A nanobody against a fungal glutathione peroxidase

The surface that the nanobody covered on this fungal glutathione peroxidase centered on a loop and the start of the helix that followed it, where two tyrosines flanked a cysteine and a proline. A glutamine from another helix and a short stretch of a second loop completed the site. Every structure here was a computed model, and every effect on binding was predicted from those models rather than measured.

Target sequence: MAAKQAAEKFISEHAIAIFSKSYCPYCARAKGVISSLKIDQSKVGVLELDENQDGSSIQGYLGEKTGQRTVPNIFISGKHLGGCDDLLKAQSSGELEKLVASL

Starting nanobody: DVQLVESGGGLVQPGGSLRLSCAASGRTFSIYGMGWFRQAPGKEREFIGAITWSDGRTYYALSEKGRFTISRDNSKNTLYLQMNSLRPEDTAVYYCAAVLENGAYGEEYDYWGQGTLVTVSS

With each chain numbered sequentially, not by an antibody scheme, the starting interface looked like this. Target Tyr23 lay against the binder's framework residues Phe37 and Phe47, together with Tyr59 of CDR2 and Tyr109 of CDR3. Target Pro25 was surrounded by binder Tyr32, Tyr59, Val99 and Tyr109. Binder Glu107 supplied polar contacts, including a salt bridge to target Lys21. Each design was made by editing the best binder so far, called the template.

1. Carrying Tyr32→Leu and Tyr59→Phe, the modelled complex appeared less stable than the starting one. In the template, binder Tyr32 in CDR1 rested on target Pro25 and Tyr26, while binder Tyr59 hydrogen-bonded to the backbone of target Tyr23. Leucine lacks the flat ring and phenylalanine the hydroxyl, so either edit could have mattered. The design could not be placed reliably on the target, and neither edit was kept.

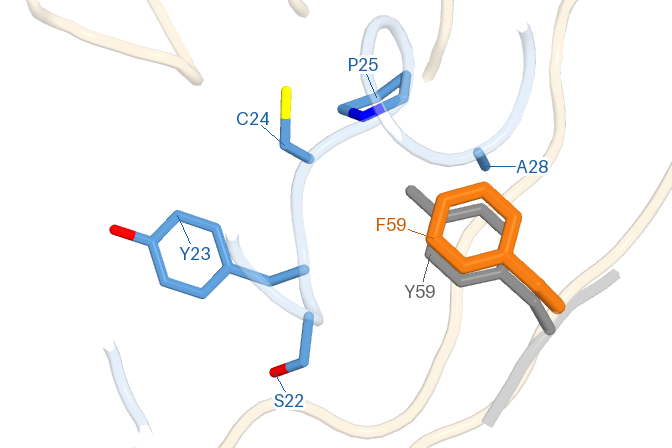
Binder Tyr59→Phe near target Tyr23, Pro25 and Ala28, with the old side chain in gray, the new one in orange and the target's residues in blue. The close-ups each come from a single predicted structure, whose polar contacts are dashed; a bond that most other predictions lack is treated as absent in the text.

2. Upon Tyr59→Thr, the complex was predicted to form less readily. Besides its hydrogen bond, the binder's tyrosine had laid its ring against target Tyr23, Pro25 and Ala28. No trustworthy pose emerged for the threonine design, but so short a side chain probably could not span the same surface, despite having a hydroxyl of its own. The template stayed as it was.

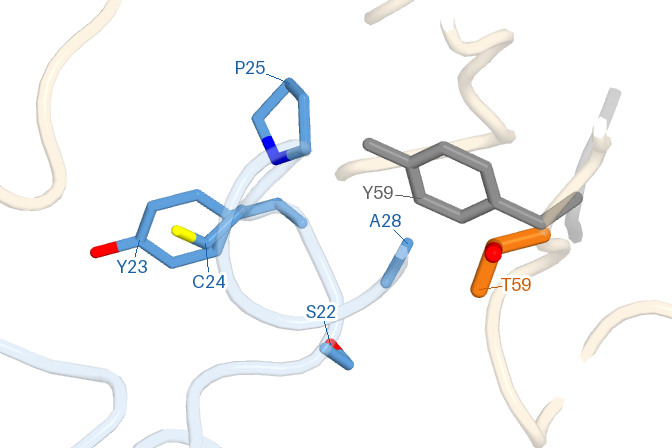
Binder Tyr59→Thr beside target Tyr23, Pro25 and Ala28.

3. Thr52→Ile gave what was predicted to be a better binder than the template. The threonine, in CDR2, had only grazed target Pro25, whereas isoleucine settled against Ala28 and Arg29 on the target helix. A larger, nonpolar side chain plausibly suited the alanine methyl and the aliphatic stem of the arginine. This design became the template.

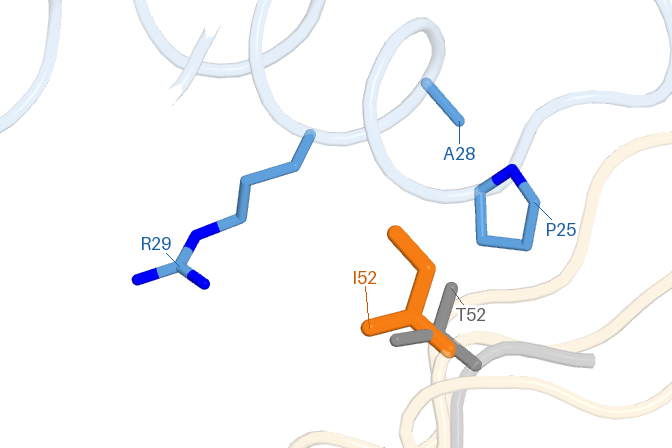
Binder Thr52→Ile with target Pro25, Ala28 and Arg29.

4. The predicted affinity conferred by Tyr32→Gly and Tyr109→Trp trailed the template's by a wide margin. Binder Tyr32 had covered target Pro25 and Tyr26 and, in this template, hydrogen-bonded to target Arg29. Binder Tyr109 had touched target Tyr23 and Pro25 and bonded to the Tyr23 backbone. Glycine may have left a hole, and tryptophan may have been too bulky, but the pose was uncertain and the two effects could not be separated. Both edits were dropped.

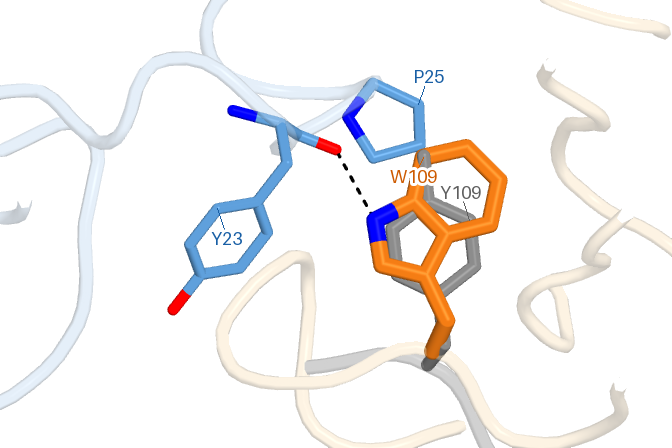
Binder Tyr109→Trp next to target Tyr23 and Pro25.

5. Arg57→Phe was predicted to leave the binder holding the target far more tightly. The CDR2 arginine had brushed target Ala28, Arg29 and Gly32, and the phenylalanine merely skimmed Ala28, while binder Glu107 lost its packing against target Val71. These contacts did not explain so large a gain. One possibility was that removing a positive charge near target Arg29 relieved a repulsion. The edit joined Ile52 in the template.

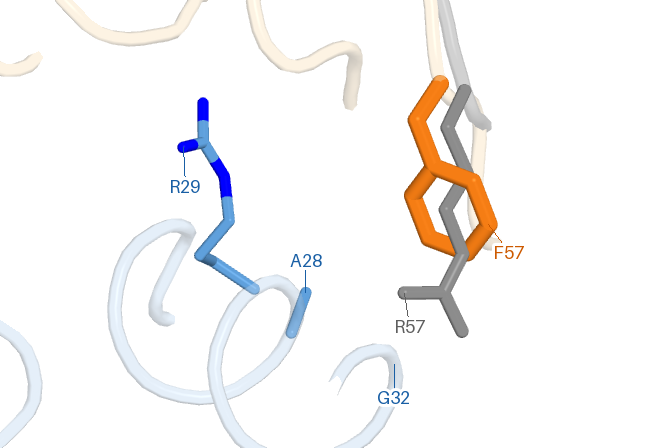
Binder Arg57→Phe near target Ala28, Arg29 and Gly32.

6. After Glu101→Tyr, the computed affinity was about the same. This CDR3 residue had hydrogen-bonded to target Tyr26 through its backbone, and the tyrosine kept only a glancing contact there. Further along the loop, binder Glu107 lost its backbone bond to target Tyr23 but met target Val71, and binder Glu108 gained a salt bridge to target Lys21 and a hydrogen bond to target Tyr23. Gains and losses may have cancelled, and the edit was not kept.

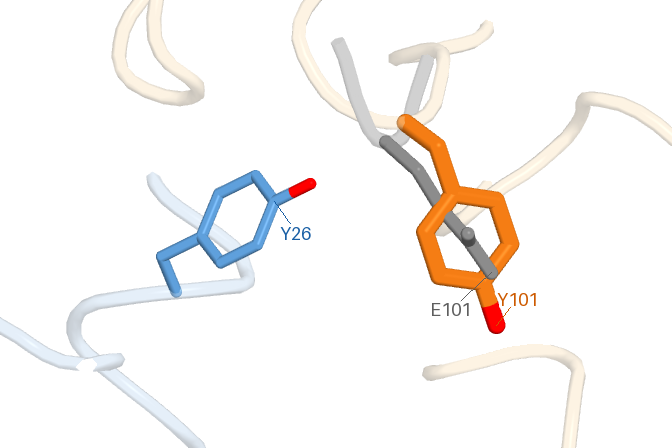
Binder Glu101→Tyr beside target Tyr26.

7. With Tyr32→Val, the modelled complex appeared much less stable than the template's. Valine still reached target Tyr26 but not Pro25, and binder Tyr109 also lost its contact with that proline. The tyrosine ring had apparently been broad enough to cover both target residues at the start of the helix, which a small branched side chain could not do. The template kept Tyr32.

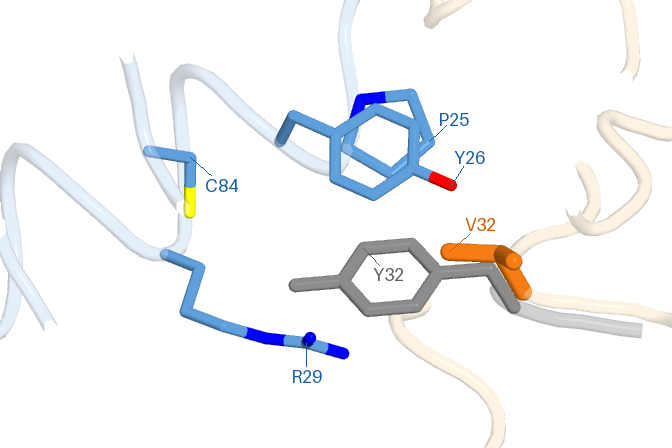
Binder Tyr32→Val with target Pro25, Tyr26 and Arg29.

8. Upon Tyr32→Phe and Tyr109→Phe, the complex was expected to form less readily. Both rings kept their nonpolar contacts, but binder position 109 lost its hydrogen bond to the backbone of target Tyr23. Binder Glu107 also lost its backbone bond to that residue, although binder Glu108 gained a salt bridge to target Lys21. The missing hydroxyl at 109 seemed the likelier cause, but no design tested it alone. Neither edit was carried forward.

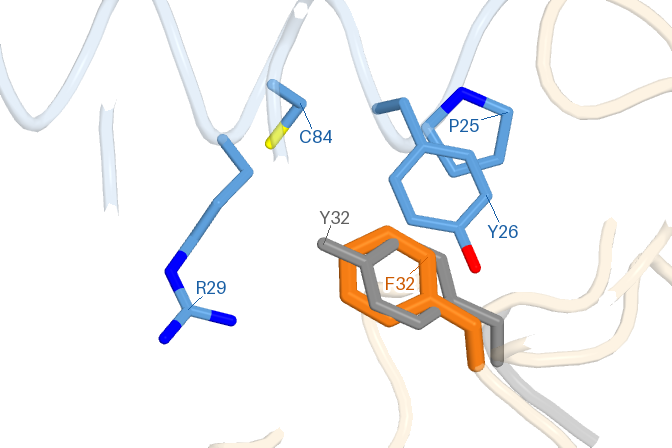
Binder Tyr32→Phe with target Pro25, Tyr26 and Arg29.

9. Gly33→Trp made for a far poorer predicted binder than the template. The CDR1 glycine had lain just within reach of target Pro25. Tryptophan pressed against target Cys24, Pro25 and Tyr26, and the whole pose shifted. Binder Ala50, Ile52 and Phe57 found new contacts, but binder Tyr32, Phe37 and Phe47 came away from target Pro25, Tyr23 and Ser22, respectively. The indole seemed to have levered the binder out of its seat, and the glycine stayed.

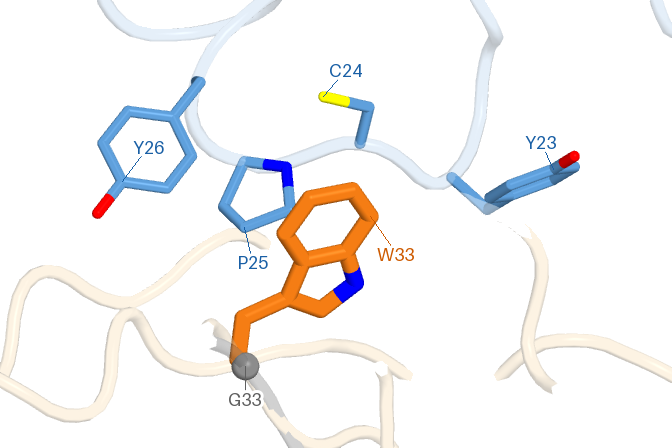
Binder Gly33→Trp near target Tyr23, Cys24, Pro25 and Tyr26, with the old binder laid onto the new pose.

10. The computed affinity with Gly33→Asn fell far below the template's. Asparagine made fuller contact with target Pro25 than glycine had, and binder Phe57 settled onto target Ala28, but binder Val99 and Tyr109 both lost the proline. Even a modest side chain here probably took up room that the proline needed to nest among its other partners. The template was unchanged.

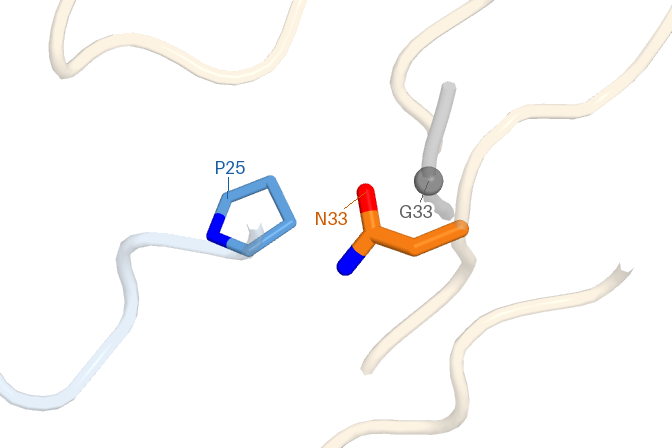
Binder Gly33→Asn beside target Pro25.

11. Glu107→Asp left the binder, by prediction, holding the target about as tightly. The shorter CDR3 acid preserved the salt bridge to target Lys21, the hydrogen bond to target Gln59 and its own backbone bond to target Tyr23. It gave up contact with target Thr70 and leaned on target Val71 instead of bonding to its backbone, while binder Glu108 engaged target Lys21 and Tyr23. The carboxylate seemed to matter more than its exact reach. The template retained Glu107.

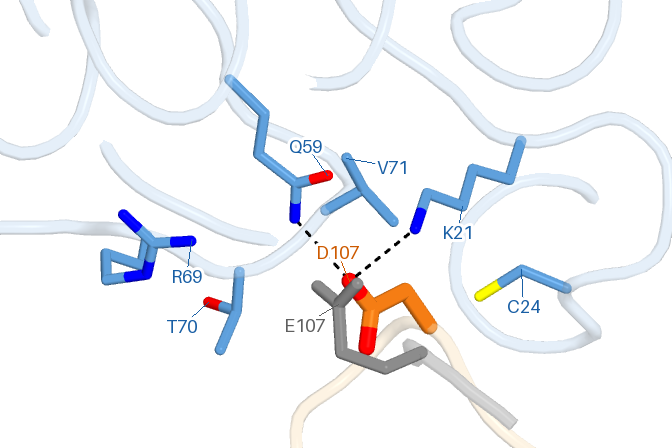
Binder Glu107→Asp among target Lys21, Gln59, Thr70 and Val71.

12. After Glu107→Trp, the predicted affinity was much lower. The glutamate had tied together target Lys21, Gln59 and the backbone of Val71. The new design had no dependable pose, but a bulky, neutral indole could not have formed the salt bridge and was probably a poor match for this polar corner. The edit was discarded.

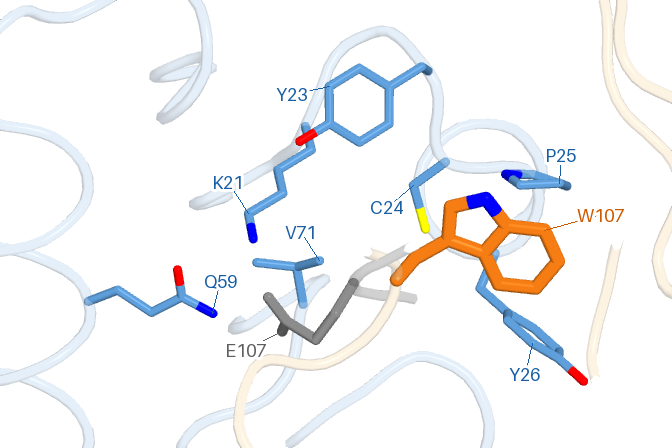
Binder Glu107→Trp among target Lys21, Tyr23, Gln59 and Val71.

13. Carrying Val99→Asn and Glu101→Met, both in CDR3, the modelled complex appeared less stable than the template's. Asparagine still met target Pro25 as valine had. Methionine only brushed target Tyr26, without the earlier backbone hydrogen bond, and binder Glu107 added packing against target Lys21. A polar amide may have been a poorer partner for the nonpolar proline ring, though either edit could have been responsible. Neither was kept.

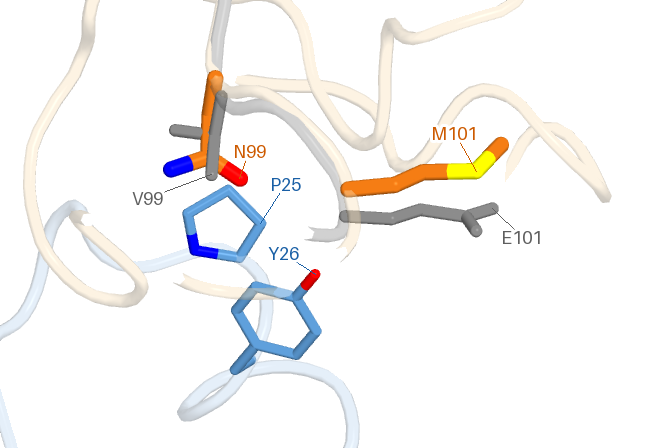
Binder Val99→Asn and Glu101→Met with target Pro25 and Tyr26.

14. Upon Tyr59→Thr, this time in the template bearing Ile52 and Phe57, the complex was predicted to form far less readily. Threonine retained only the contact with target Ala28, losing target Pro25 and Tyr23 along with the hydrogen bond to the Tyr23 backbone. Binder Phe57 also came to rest on Ala28, evidently without compensating. As in design 2, the position seemed to need tyrosine's reach, and Tyr59 stayed.

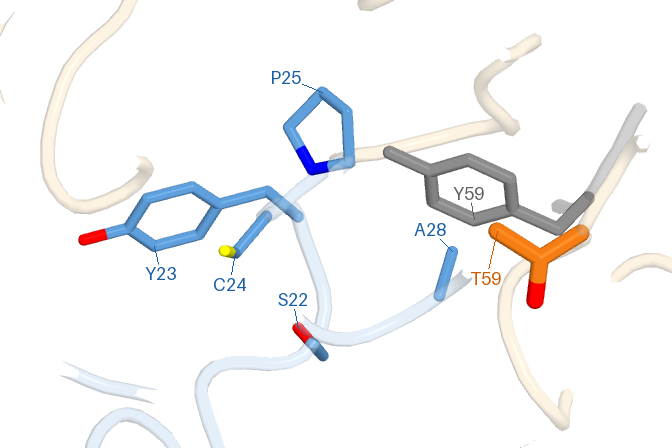
Binder Tyr59→Thr near target Tyr23, Pro25 and Ala28.

15. Gly33→Thr with Val99→Ser gave what was expected to be a far poorer binder than the template. Threonine pressed on target Pro25, which glycine had scarcely reached, while serine lost valine's hold on the proline and found no lasting partner. Binder Glu107 lost its hydrogen bonds to target Tyr23 and Gln59, although binder Phe57 gained contact with target Ala28. Crowding at position 33 would fit designs 9 and 10, but the serine may have contributed too. Both edits were dropped.

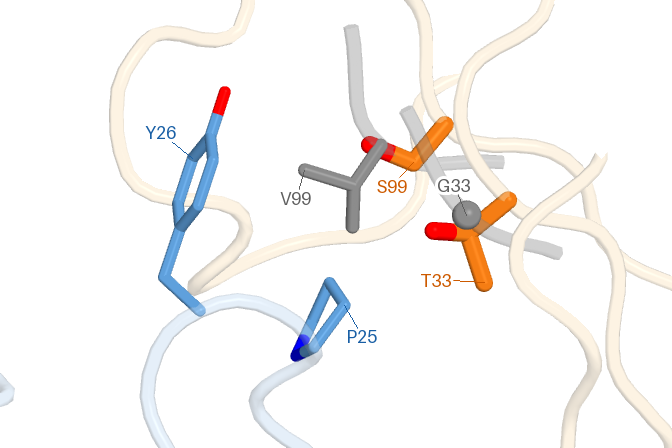
Binder Val99→Ser and Gly33→Thr with target Pro25 and Tyr26.

16. The predicted affinity conferred by Tyr105→Arg roughly equalled the template's. This CDR3 tyrosine had made only a faint contact with target Val71 in the template, and arginine made no consistent contact at all. The position probably lay too near the rim for even this change in chemistry to count. The template kept its tyrosine.

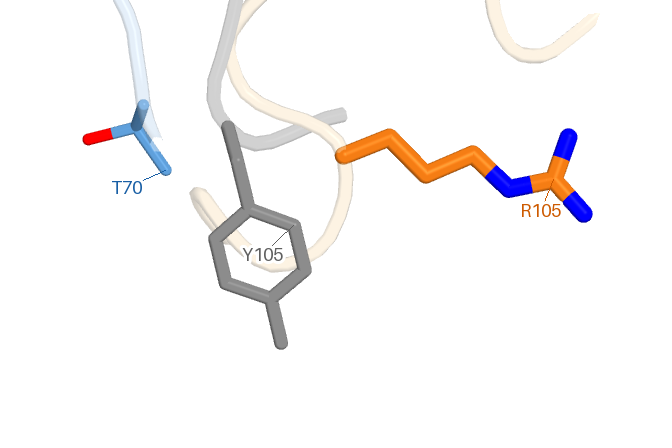
Binder Tyr105→Arg near target Thr70.

17. Tyr32→Ile was predicted to leave the binder holding the target less tightly. Like valine in design 7, isoleucine kept target Tyr26 and lost Pro25. The penalty was milder, perhaps because binder Tyr109 stayed on the proline this time, but an aliphatic side chain again seemed unable to stand in for the ring. The edit was not adopted.

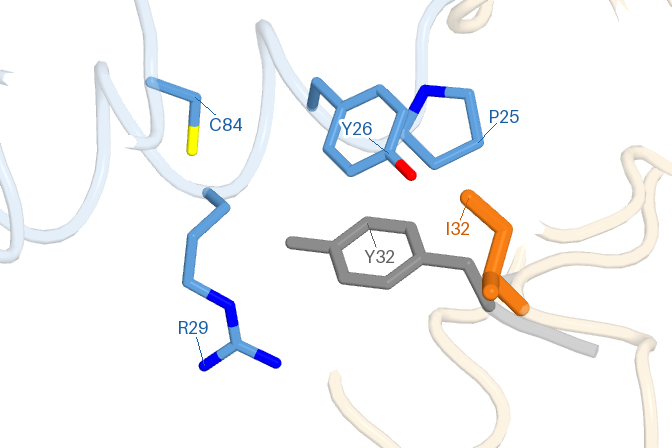
Binder Tyr32→Ile with target Pro25, Tyr26 and Arg29.

18. After Ile52→Asp and Leu100→Phe, the computed affinity was much lower. Binder Ile52 had lain along target Arg29, and Leu100 in CDR3 had just reached target Tyr26. An aspartate might have been expected to pair with the arginine, but no reliable pose was found. Putting a charge where a nonpolar contact had helped was a plausible cause, though the phenylalanine could not be ruled out. The template was unchanged.

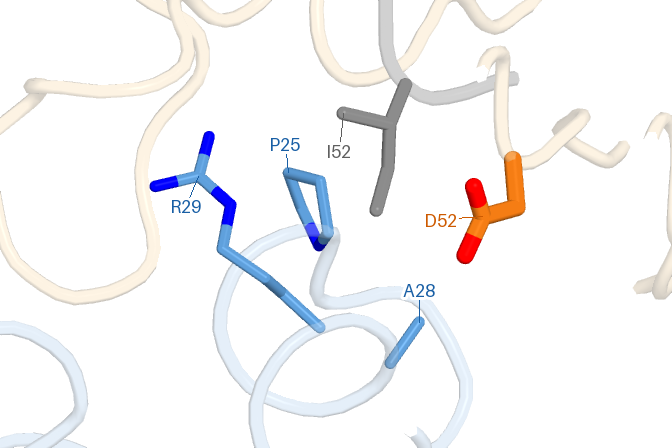
Binder Ile52→Asp with target Pro25, Ala28 and Arg29.

19. Carrying Ser54→Asp and Leu100→Asp, the modelled complex appeared more stable than the template's. The CDR2 serine had hardly reached target Arg29, whereas the aspartate formed a salt bridge with it. Binder Asp100, like the leucine before it, only skimmed target Tyr26. The new charge pair offered the most direct explanation, but the edits were not tested apart, so neither could take sole credit. Both were carried forward.

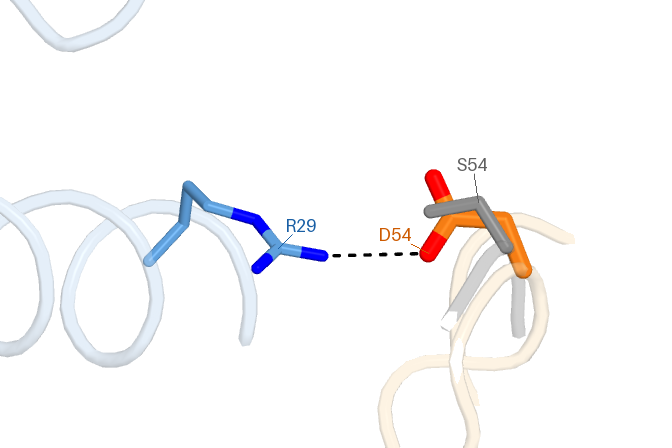
Binder Ser54→Asp beside target Arg29.

The best design overall was design 19, which combined Thr52→Ile, Ser54→Asp, Arg57→Phe and Leu100→Asp. It was predicted to bind far better than the starting nanobody, and its interface was modelled with confidence.

Final nanobody: DVQLVESGGGLVQPGGSLRLSCAASGRTFSIYGMGWFRQAPGKEREFIGAIIWDDGFTYYALSEKGRFTISRDNSKNTLYLQMNSLRPEDTAVYYCAAVDENGAYGEEYDYWGQGTLVTVSS

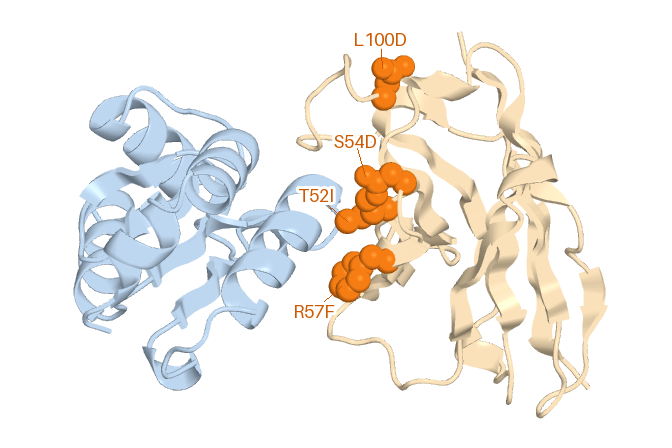
The whole final complex, with the target in pale blue, the binder in pale orange and the side chains that differ from the start as orange spheres.

The predictions favored a binder that enclosed target Tyr23 and Pro25 in a largely aromatic cradle. Tyrosines suited binder positions 59 and 109, where they combined ring contacts with hydrogen bonds to the target's Tyr23 backbone, supported by framework Phe37 and Phe47. Binder position 32 did best with a ring spanning target Pro25 and Tyr26, and position 33 with glycine, apparently to leave the proline room. Valine suited binder position 99, although its polar replacements were tried only alongside other edits.

Around that core, the predictions favored complementing the target's positive charges. Either glutamate or aspartate served at binder position 107, opposite target Lys21. Near target Arg29, the preferred arrangement was nonpolar Ile52 against the arginine, salt bridges from binder Asp54 and the unedited Asp55, and phenylalanine rather than arginine at position 57. Binder positions 101 and 105 each tolerated a very different side chain without gain. The changes to avoid, on these predictions, were shrinking the binder's rings at 32 or 59, adding a side chain at 33, and replacing the acid at 107 with a bulky neutral residue.